# Shaping an antibody interface on an ABM domain protein

The starting design is an antibody Fv set against a largely helical face of its target, an ABM domain-containing protein from an Actinomycetota bacterium.

Target: MSEPLQDLLPGRTGLMVRLLAQPGRRPALLDALHRYADELADAEPQTEAFVMCLDPQEQNAVWLFEWFSGLDGQDQHRASAPFSGLIAELSEVLGEEPQVLPLEPLRMHINYRPQA

Starting design: VH: QVQLQQSDAELVKPGASVKISCKASGYRFSLNSMHWAKQKPEQGLEWIGYIDLLYNDIKYNEKFKGKATLTADKSSSTAYMQLNSLTSEDSAVYFCKRGVIDHWGQGTTLTVSS VL: DIQMTQSPASLSVSVGETVTITCRASENINKGLAWYQQKQGKSPQLLVYAASKLADGVPSRFSGSGSGTQYSLKINSLQSEDFGSYYCQHEYTSPFTFGGGTRLEIK

Here is the predicted structure of the unmutated complex.
Amino acid sequence: MSEPLQDLLPGRTGLMVRLLAQPGRRPALLDALHRYADELADAEPQTEAFVMCLDPQEQNAVWLFEWFSGLDGQDQHRASAPFSGLIAELSEVLGEEPQVLPLEPLRMHINYRPQA
Amino acid sequence: QVQLQQSDAELVKPGASVKISCKASGYRFSLNSMHWAKQKPEQGLEWIGYIDLLYNDIKYNEKFKGKATLTADKSSSTAYMQLNSLTSEDSAVYFCKRGVIDHWGQGTTLTVSS
Amino acid sequence: DIQMTQSPASLSVSVGETVTITCRASENINKGLAWYQQKQGKSPQLLVYAASKLADGVPSRFSGSGSGTQYSLKINSLQSEDFGSYYCQHEYTSPFTFGGGTRLEIK
């Protein structure tokens, strides 16, 4: 039995990110994000969470929540080869500059247990 | 084509300050970070710090805090490094580089002599 | 801070030989390592990133390997244009320190 994640230890860092694709390019943006996410377990083990959400009102926008174990995790994320690849793909599909809000994660609770 | 064009060589007196520029082209400057490195002929390469335009933060190697100040102008796609209170130990070639693992500028030679 | 110990400091070798340069990190860097080549009077050029991935345009005689704290750059069948200096740099956490360098000279 794994312990539920009810509290985060002090020292985590996080980001809320809004990405706006060029008109009609949200599918391409999502493809790039999925390819990046597929590499996270191996390339960025200190990226503890990467949550992708569609914006229900702006059809070209995607929201991200990202959490890292400490400042080291954020450095590893920035230096990772998959992230560099993502940035190159984003350069082709974004319609405006990303909005990036740094956050200090406080607590995460997950009731959901995905089934295979 | 990615290019990082650095400002010309500088000859300065001890105690002065200098501001080295690095103009970027061929990529989206605002989504990337700019790193700086120092190279002396006998001492190899030292990482100075970065300014990250996507995350809007700056980090310094502790050895260079107070010596180097990193800034950038997104509208001109130009990064800057100011070096203060120069001594002969600051004589070196200084490089800008895109990100940790990518393109380098051509280098700017700084000579500090009395 | 993570220290990078690069060896050897210099090599004198002939064209056609195989060369191995090593870098040891003071902590696990999880394959976060790049290799650069620097010719006299030029800026460094990326050879390898993520420990083993070749940068675009780099000849296949170059290869990188390693994990944890131990990493190597191998140059098979050395060519005359391969002489110069080589540096590793870790890509793990700031400060992103360099190894001390390896000067590769013609014998």

Binder residues are marked HC (heavy chain) or LC (light chain) and numbered sequentially along each chain; unmarked residues are the target's. CDR-H1 reaches S91, E97 and P98, CDR-H2 surrounds R78, and CDR-L3 meets D72, D75 and Q76. All structures and effects on binding here come from computation, not experiment. Each round alters the baseline, the best design so far.

## Around R78 and its helix

Problem 1. HC Y50 in CDR-H2 hydrogen-bonds to R78, while HC G99 in CDR-H3 makes no stable contact. Can HC Y50V/G99Q be regarded as beneficial for engaging the target?

Solution. Yes, it is predicted to be beneficial and becomes the baseline. The valine makes no lasting contact, and the glutamine only grazes S84. These contacts do not explain the gain.

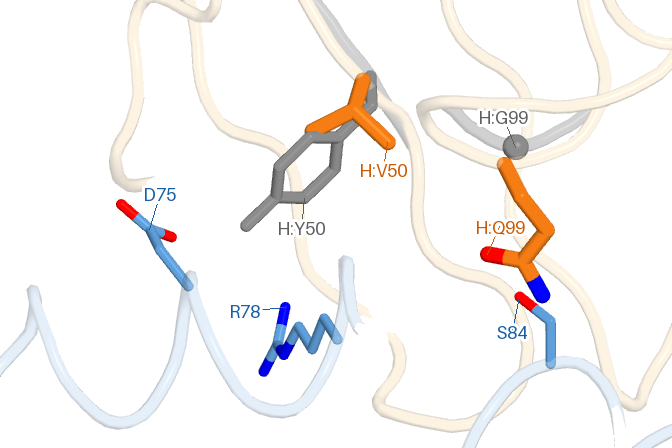
HC Y50V/G99Q near D75, R78 and S84, with old side chains gray, new ones orange and target residues blue. Dashes in these pictures mark polar contacts in a single prediction; the text goes by what most predictions agree on, which may be fewer bonds.

Problem 2. HC Y55 packs against L15, R78, F83 and V100 and hydrogen-bonds to H77. LC G32 in CDR-L1 has no regular partner. Does HC Y55F with LC G32F reduce binding?

Solution. No, predicted binding increases, and both changes join the baseline. HC F55 keeps the packing without the hydrogen bond, while LC F32 covers Q76, A79 and S80. Plausibly, one ring suits a mostly nonpolar pocket and the other fills unused space.

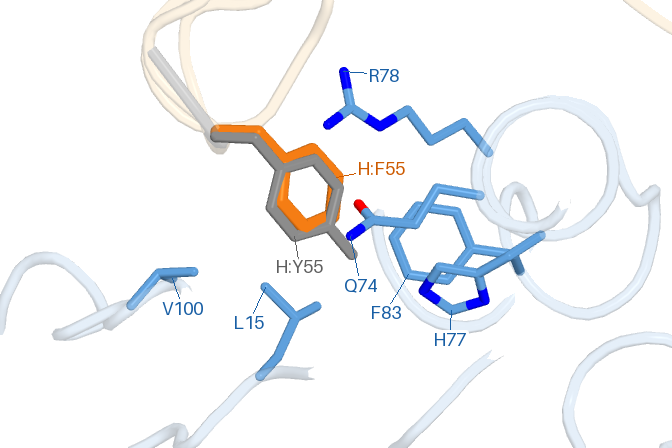
HC Y55F among L15, H77, R78, F83 and V100.

Problem 3. HC D52 and HC D57 both form salt bridges with R78. Would ordering HC D52T/D57N give me a better binder?

Solution. No, a far worse one is predicted, with no reliable placement on the target. Neutral side chains probably cannot replace two carboxylates around the positive arginine.

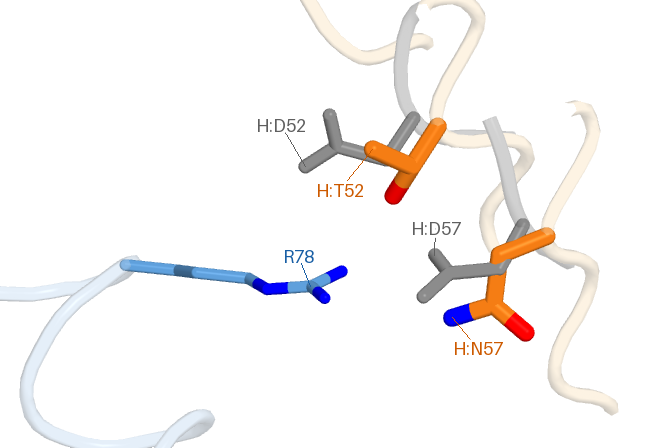
HC D52T/D57N beside R78, laid onto the baseline's pose.

## CDR-L3 and its heavy-chain neighbours

Problem 4. LC E91 grazes D75 and A79. LC Y92 hydrogen-bonds to Q46, and both packs against Q76 and makes a backbone hydrogen bond with it. Is LC E91D/Y92Q beneficial?

Solution. No, it is computed to be detrimental. LC D91 rests on A79, which LC F32 no longer packs against, and LC Q92 keeps only the Q46 bond. Losing the ring's hold on Q76 may be the cost.

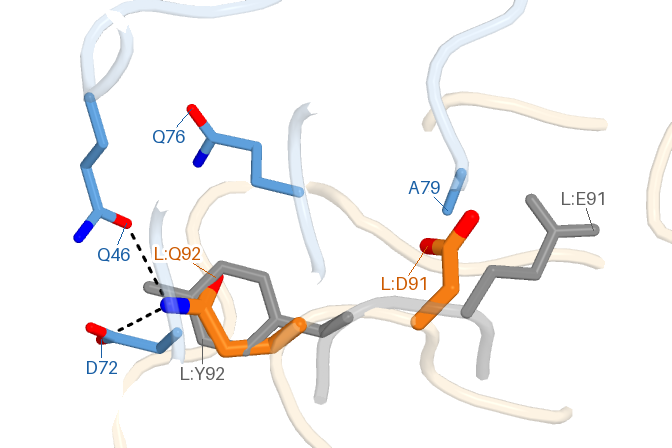
LC E91D/Y92Q near Q46, Q76 and A79.

Problem 5. HC V100 in CDR-H3 has no consistent contact in the baseline, and LC E91 brushes D75 and A79. Does HC V100T with LC E91D reduce binding?

Solution. No, predicted binding holds, and the baseline stays. Both new residues pack against A79, and the threonine hydrogen-bonds to S84, perhaps merely trading one polar partner, water, for another. That LC E91D is tolerated here points tentatively to LC Y92Q in the previous round.

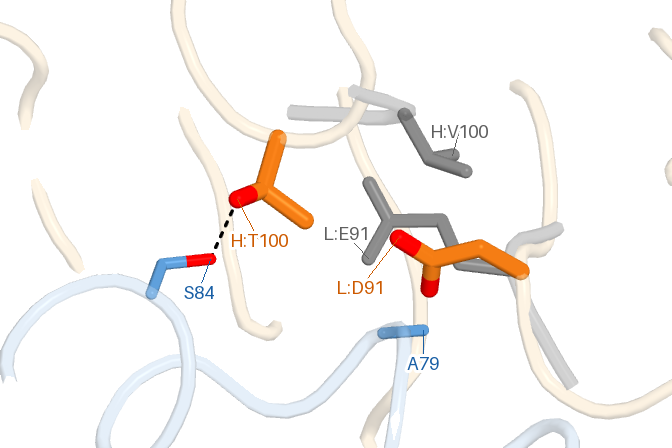
HC V100T and LC E91D beside A79 and S84.

Problem 6. HC L54 in CDR-H2 lies against P98. LC T93 packs against D72 and hydrogen-bonds to it and D75. Would HC L54I with LC T93I give me a better binder?

Solution. No, the expected binder is far worse. Both isoleucines keep the packing, but LC I93 cannot hydrogen-bond to the aspartates, and HC R28 loses its E97 salt bridge. A nonpolar group beside two carboxylates is a likely penalty, though the shape of HC I54 may also matter.

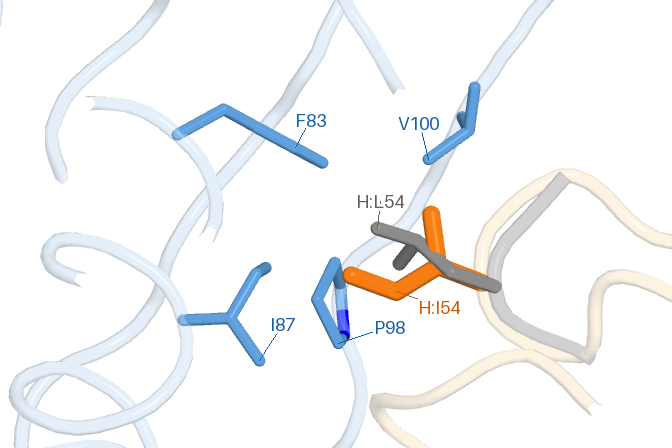
HC L54I near F83, I87, P98 and V100.

Problem 7. LC T93 bonds to D72 and D75, and LC F96 leans on D75. Can LC T93N/F96P be regarded as beneficial?

Solution. No, it is predicted to be inconsequential and is not kept. The asparagine retains the D72 bond and packing, while the proline loses steady contact. These two contacts with D75 therefore seem dispensable.

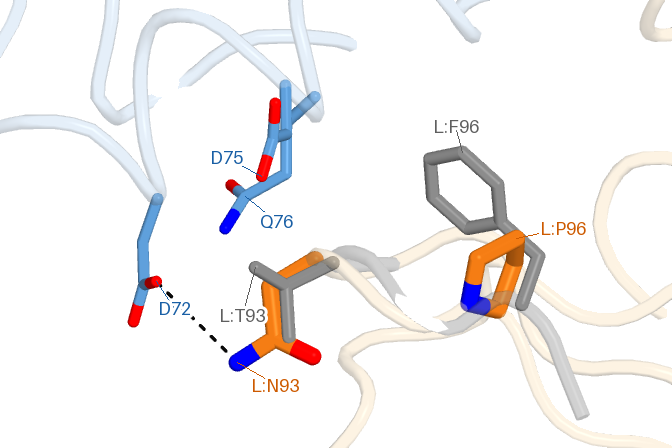
LC T93N/F96P near D72, D75 and Q76.

## CDR-H3 and the flanking nonpolar contacts

Problem 8. HC L54 covers P98, and HC I101 in CDR-H3 skims A79, A81 and S84. Does HC L54S/I101L reduce binding?

Solution. Yes, it sharply reduces predicted binding. The serine leaves P98 and just reaches V100, the leucine grazes A88, and the HC R28 salt bridge disappears. Serine is probably too small and polar to cover the proline.

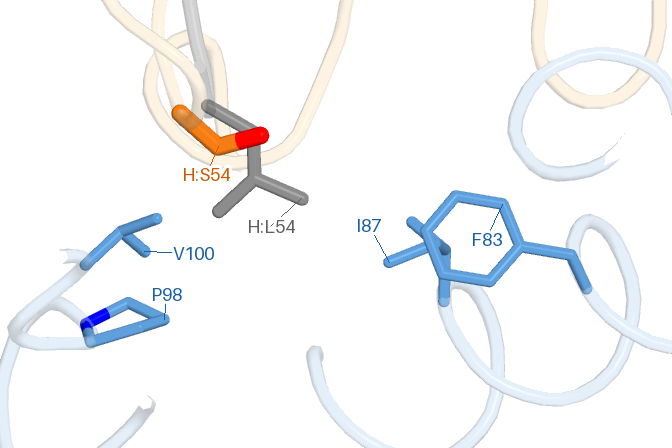
HC L54S near F83, I87, P98 and V100.

Problem 9. HC I101 makes only glancing contacts, whereas LC F32 spans Q76, A79 and S80. Would ordering HC I101R with LC F32I improve my binder?

Solution. No, the modelled binder is much worse. The arginine brushes S84 and G85, the isoleucine keeps only Q76, and HC R28 again loses its salt bridge. Reduced packing and a charge without a target partner could both contribute.

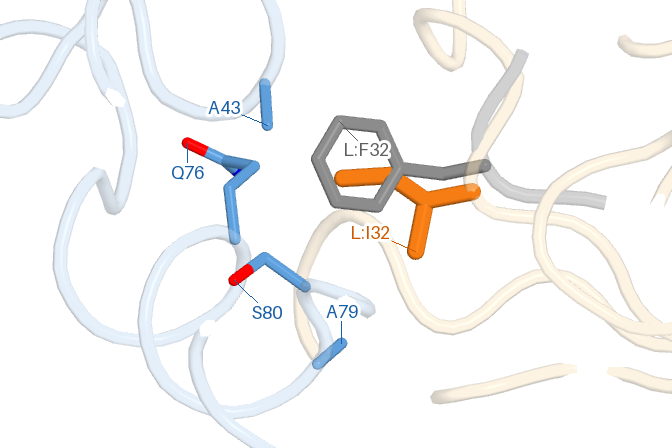
LC F32I near A43, Q76, A79 and S80.

## CDR-H1 and the surface toward E97

Problem 10. HC N32 in CDR-H1 lightly touches I87, as LC E91 does D75 and A79. Is HC N32F with LC E91L beneficial?

Solution. No, it is predicted to be detrimental. The new ring packs against I87 and A88, the leucine grazes A79, and LC F96 stops packing on D75. Why the added packing fails to pay is unclear.

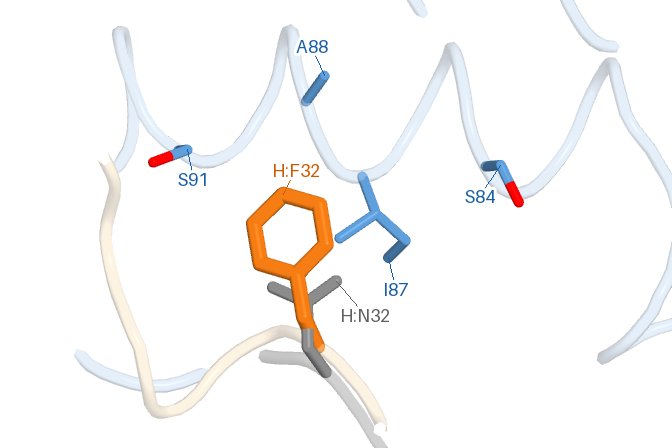
HC N32F beside S84, I87, A88 and S91.

Problem 11. HC L31 nestles against L90, S91 and P98, sharing the proline with HC L54. Does HC L31R/L54D reduce binding?

Solution. Yes, predicted binding falls steeply, and no dependable pose emerges. Burying charges against this largely nonpolar patch is likely costly.

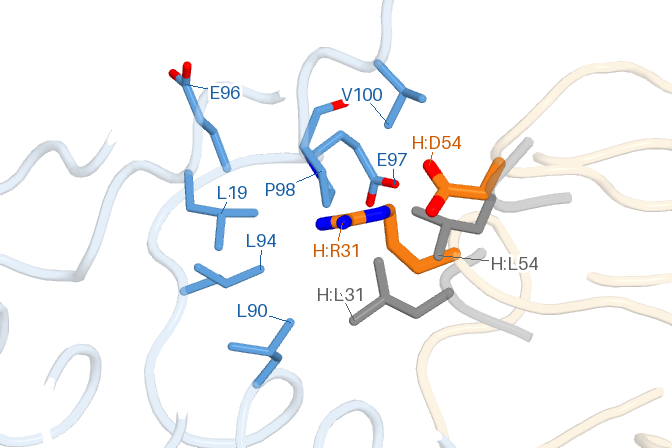
HC L31R/L54D laid onto the baseline's pose near L90, L94, E97 and P98.

Problem 12. HC R28 packs against S91 and pairs with E97, while HC D52 pairs with R78. Would HC R28Y/D52E give me a better binder?

Solution. No, a much poorer one is expected, and its position is uncertain. Tyrosine cannot form the salt bridge, and glutamate, though still negative, may be too long beside R78. Either could be responsible.

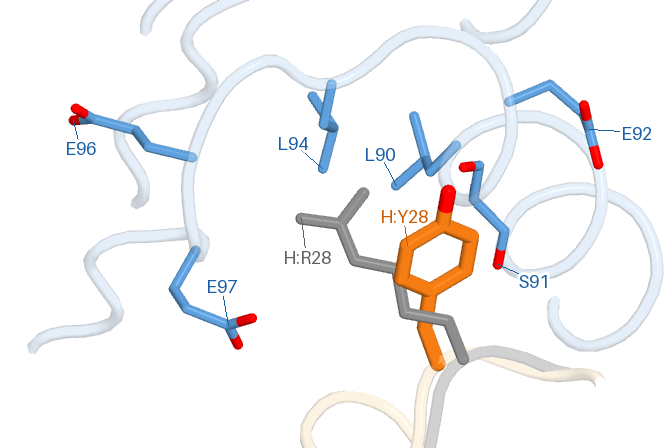
HC R28Y laid onto the baseline's pose near S91, L94 and E97.

Problem 13. HC S30 hydrogen-bonds to E97, and HC I101 skims A79, A81 and S84. Can HC S30K/I101V be regarded as beneficial?

Solution. No, it is computed to be detrimental. The lysine packs against E97 and forms a salt bridge, but HC R28 loses its own, and the valine has no stable contact. The new bridge apparently just replaces the old.

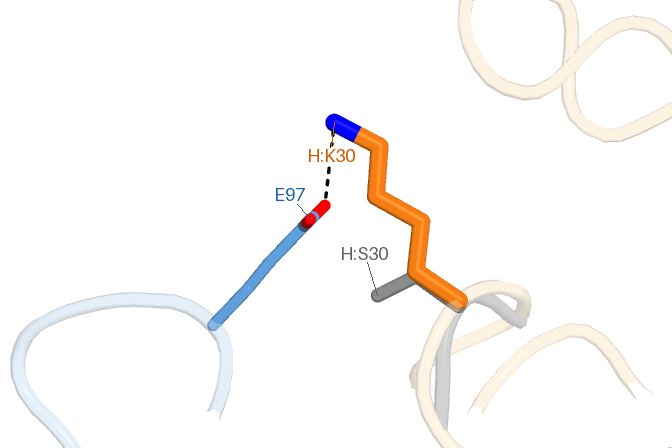
HC S30K beside E97.

## The R78 and Q76 contacts

Problem 14. HC D57 forms a salt bridge with R78, and LC Y92 engages Q46 and Q76. Does HC D57S with LC Y92N reduce binding?

Solution. Yes, the predicted loss is large. The serine hydrogen-bonds to R78 and the asparagine to Q76. Such bonds seem poor substitutes for a charge pair and a packed ring.

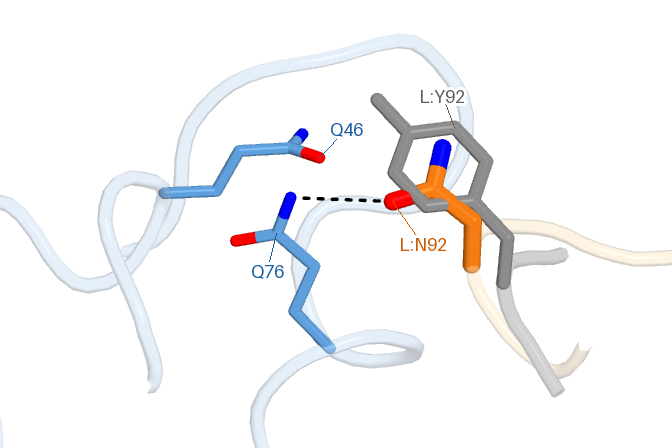
LC Y92N near Q46 and Q76.

Problem 15. LC F32 covers Q76, A79 and S80, and LC Y92 holds Q46 and Q76. Would ordering LC F32G/Y92F give me a better binder?

Solution. No, a worse one is predicted. LC F92 keeps its hold on Q76 but loses Q46, and the glycine has no steady contact. LC N30 gains contacts with D42 and P45, apparently too little to replace the missing ring and hydroxyl.

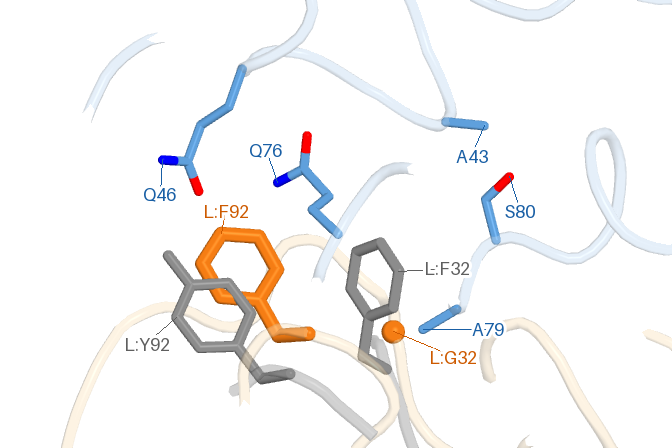
LC F32G/Y92F near Q46, Q76, A79 and S80.

## The whole interface

The best design comes from round 2 and carries HC Y50V/Y55F/G99Q with LC G32F. It is predicted to bind far better than the start, in a confidently modelled pose where HC Q99 hydrogen-bonds to S84.

Best design: VH: QVQLQQSDAELVKPGASVKISCKASGYRFSLNSMHWAKQKPEQGLEWIGVIDLLFNDIKYNEKFKGKATLTADKSSSTAYMQLNSLTSEDSAVYFCKRQVIDHWGQGTTLTVSS VL: DIQMTQSPASLSVSVGETVTITCRASENINKFLAWYQQKQGKSPQLLVYAASKLADGVPSRFSGSGSGTQYSLKINSLQSEDFGSYYCQHEYTSPFTFGGGTRLEIK

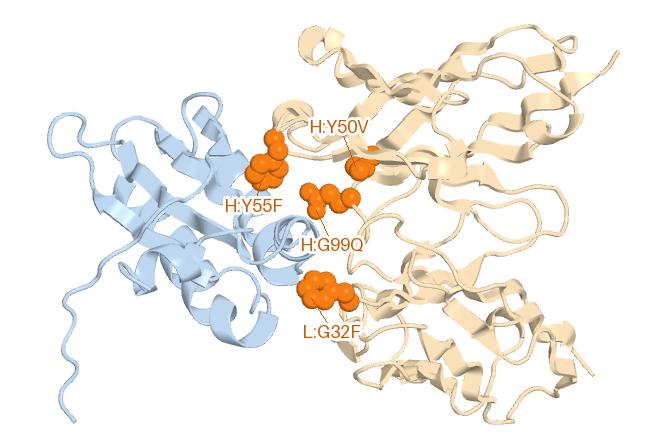
The final complex, with the target pale blue, the binder pale orange and changed side chains as orange spheres.

Because changes came in pairs, individual preferences are inferred. The predictions favor aspartates at HC 52 and 57 around R78, arginine at HC 28 toward E97, and leucines at HC 31 and 54 over P98. They favor aromatic rings at HC 55 in the L15/F83/V100 pocket and at LC 32 and 92 around Q76, with a hydrogen-bond donor at LC 93 facing D72. They argue against neutralizing the partners of R78, placing charges on the P98 patch, shrinking those rings, or assuming that an added contact will raise predicted affinity.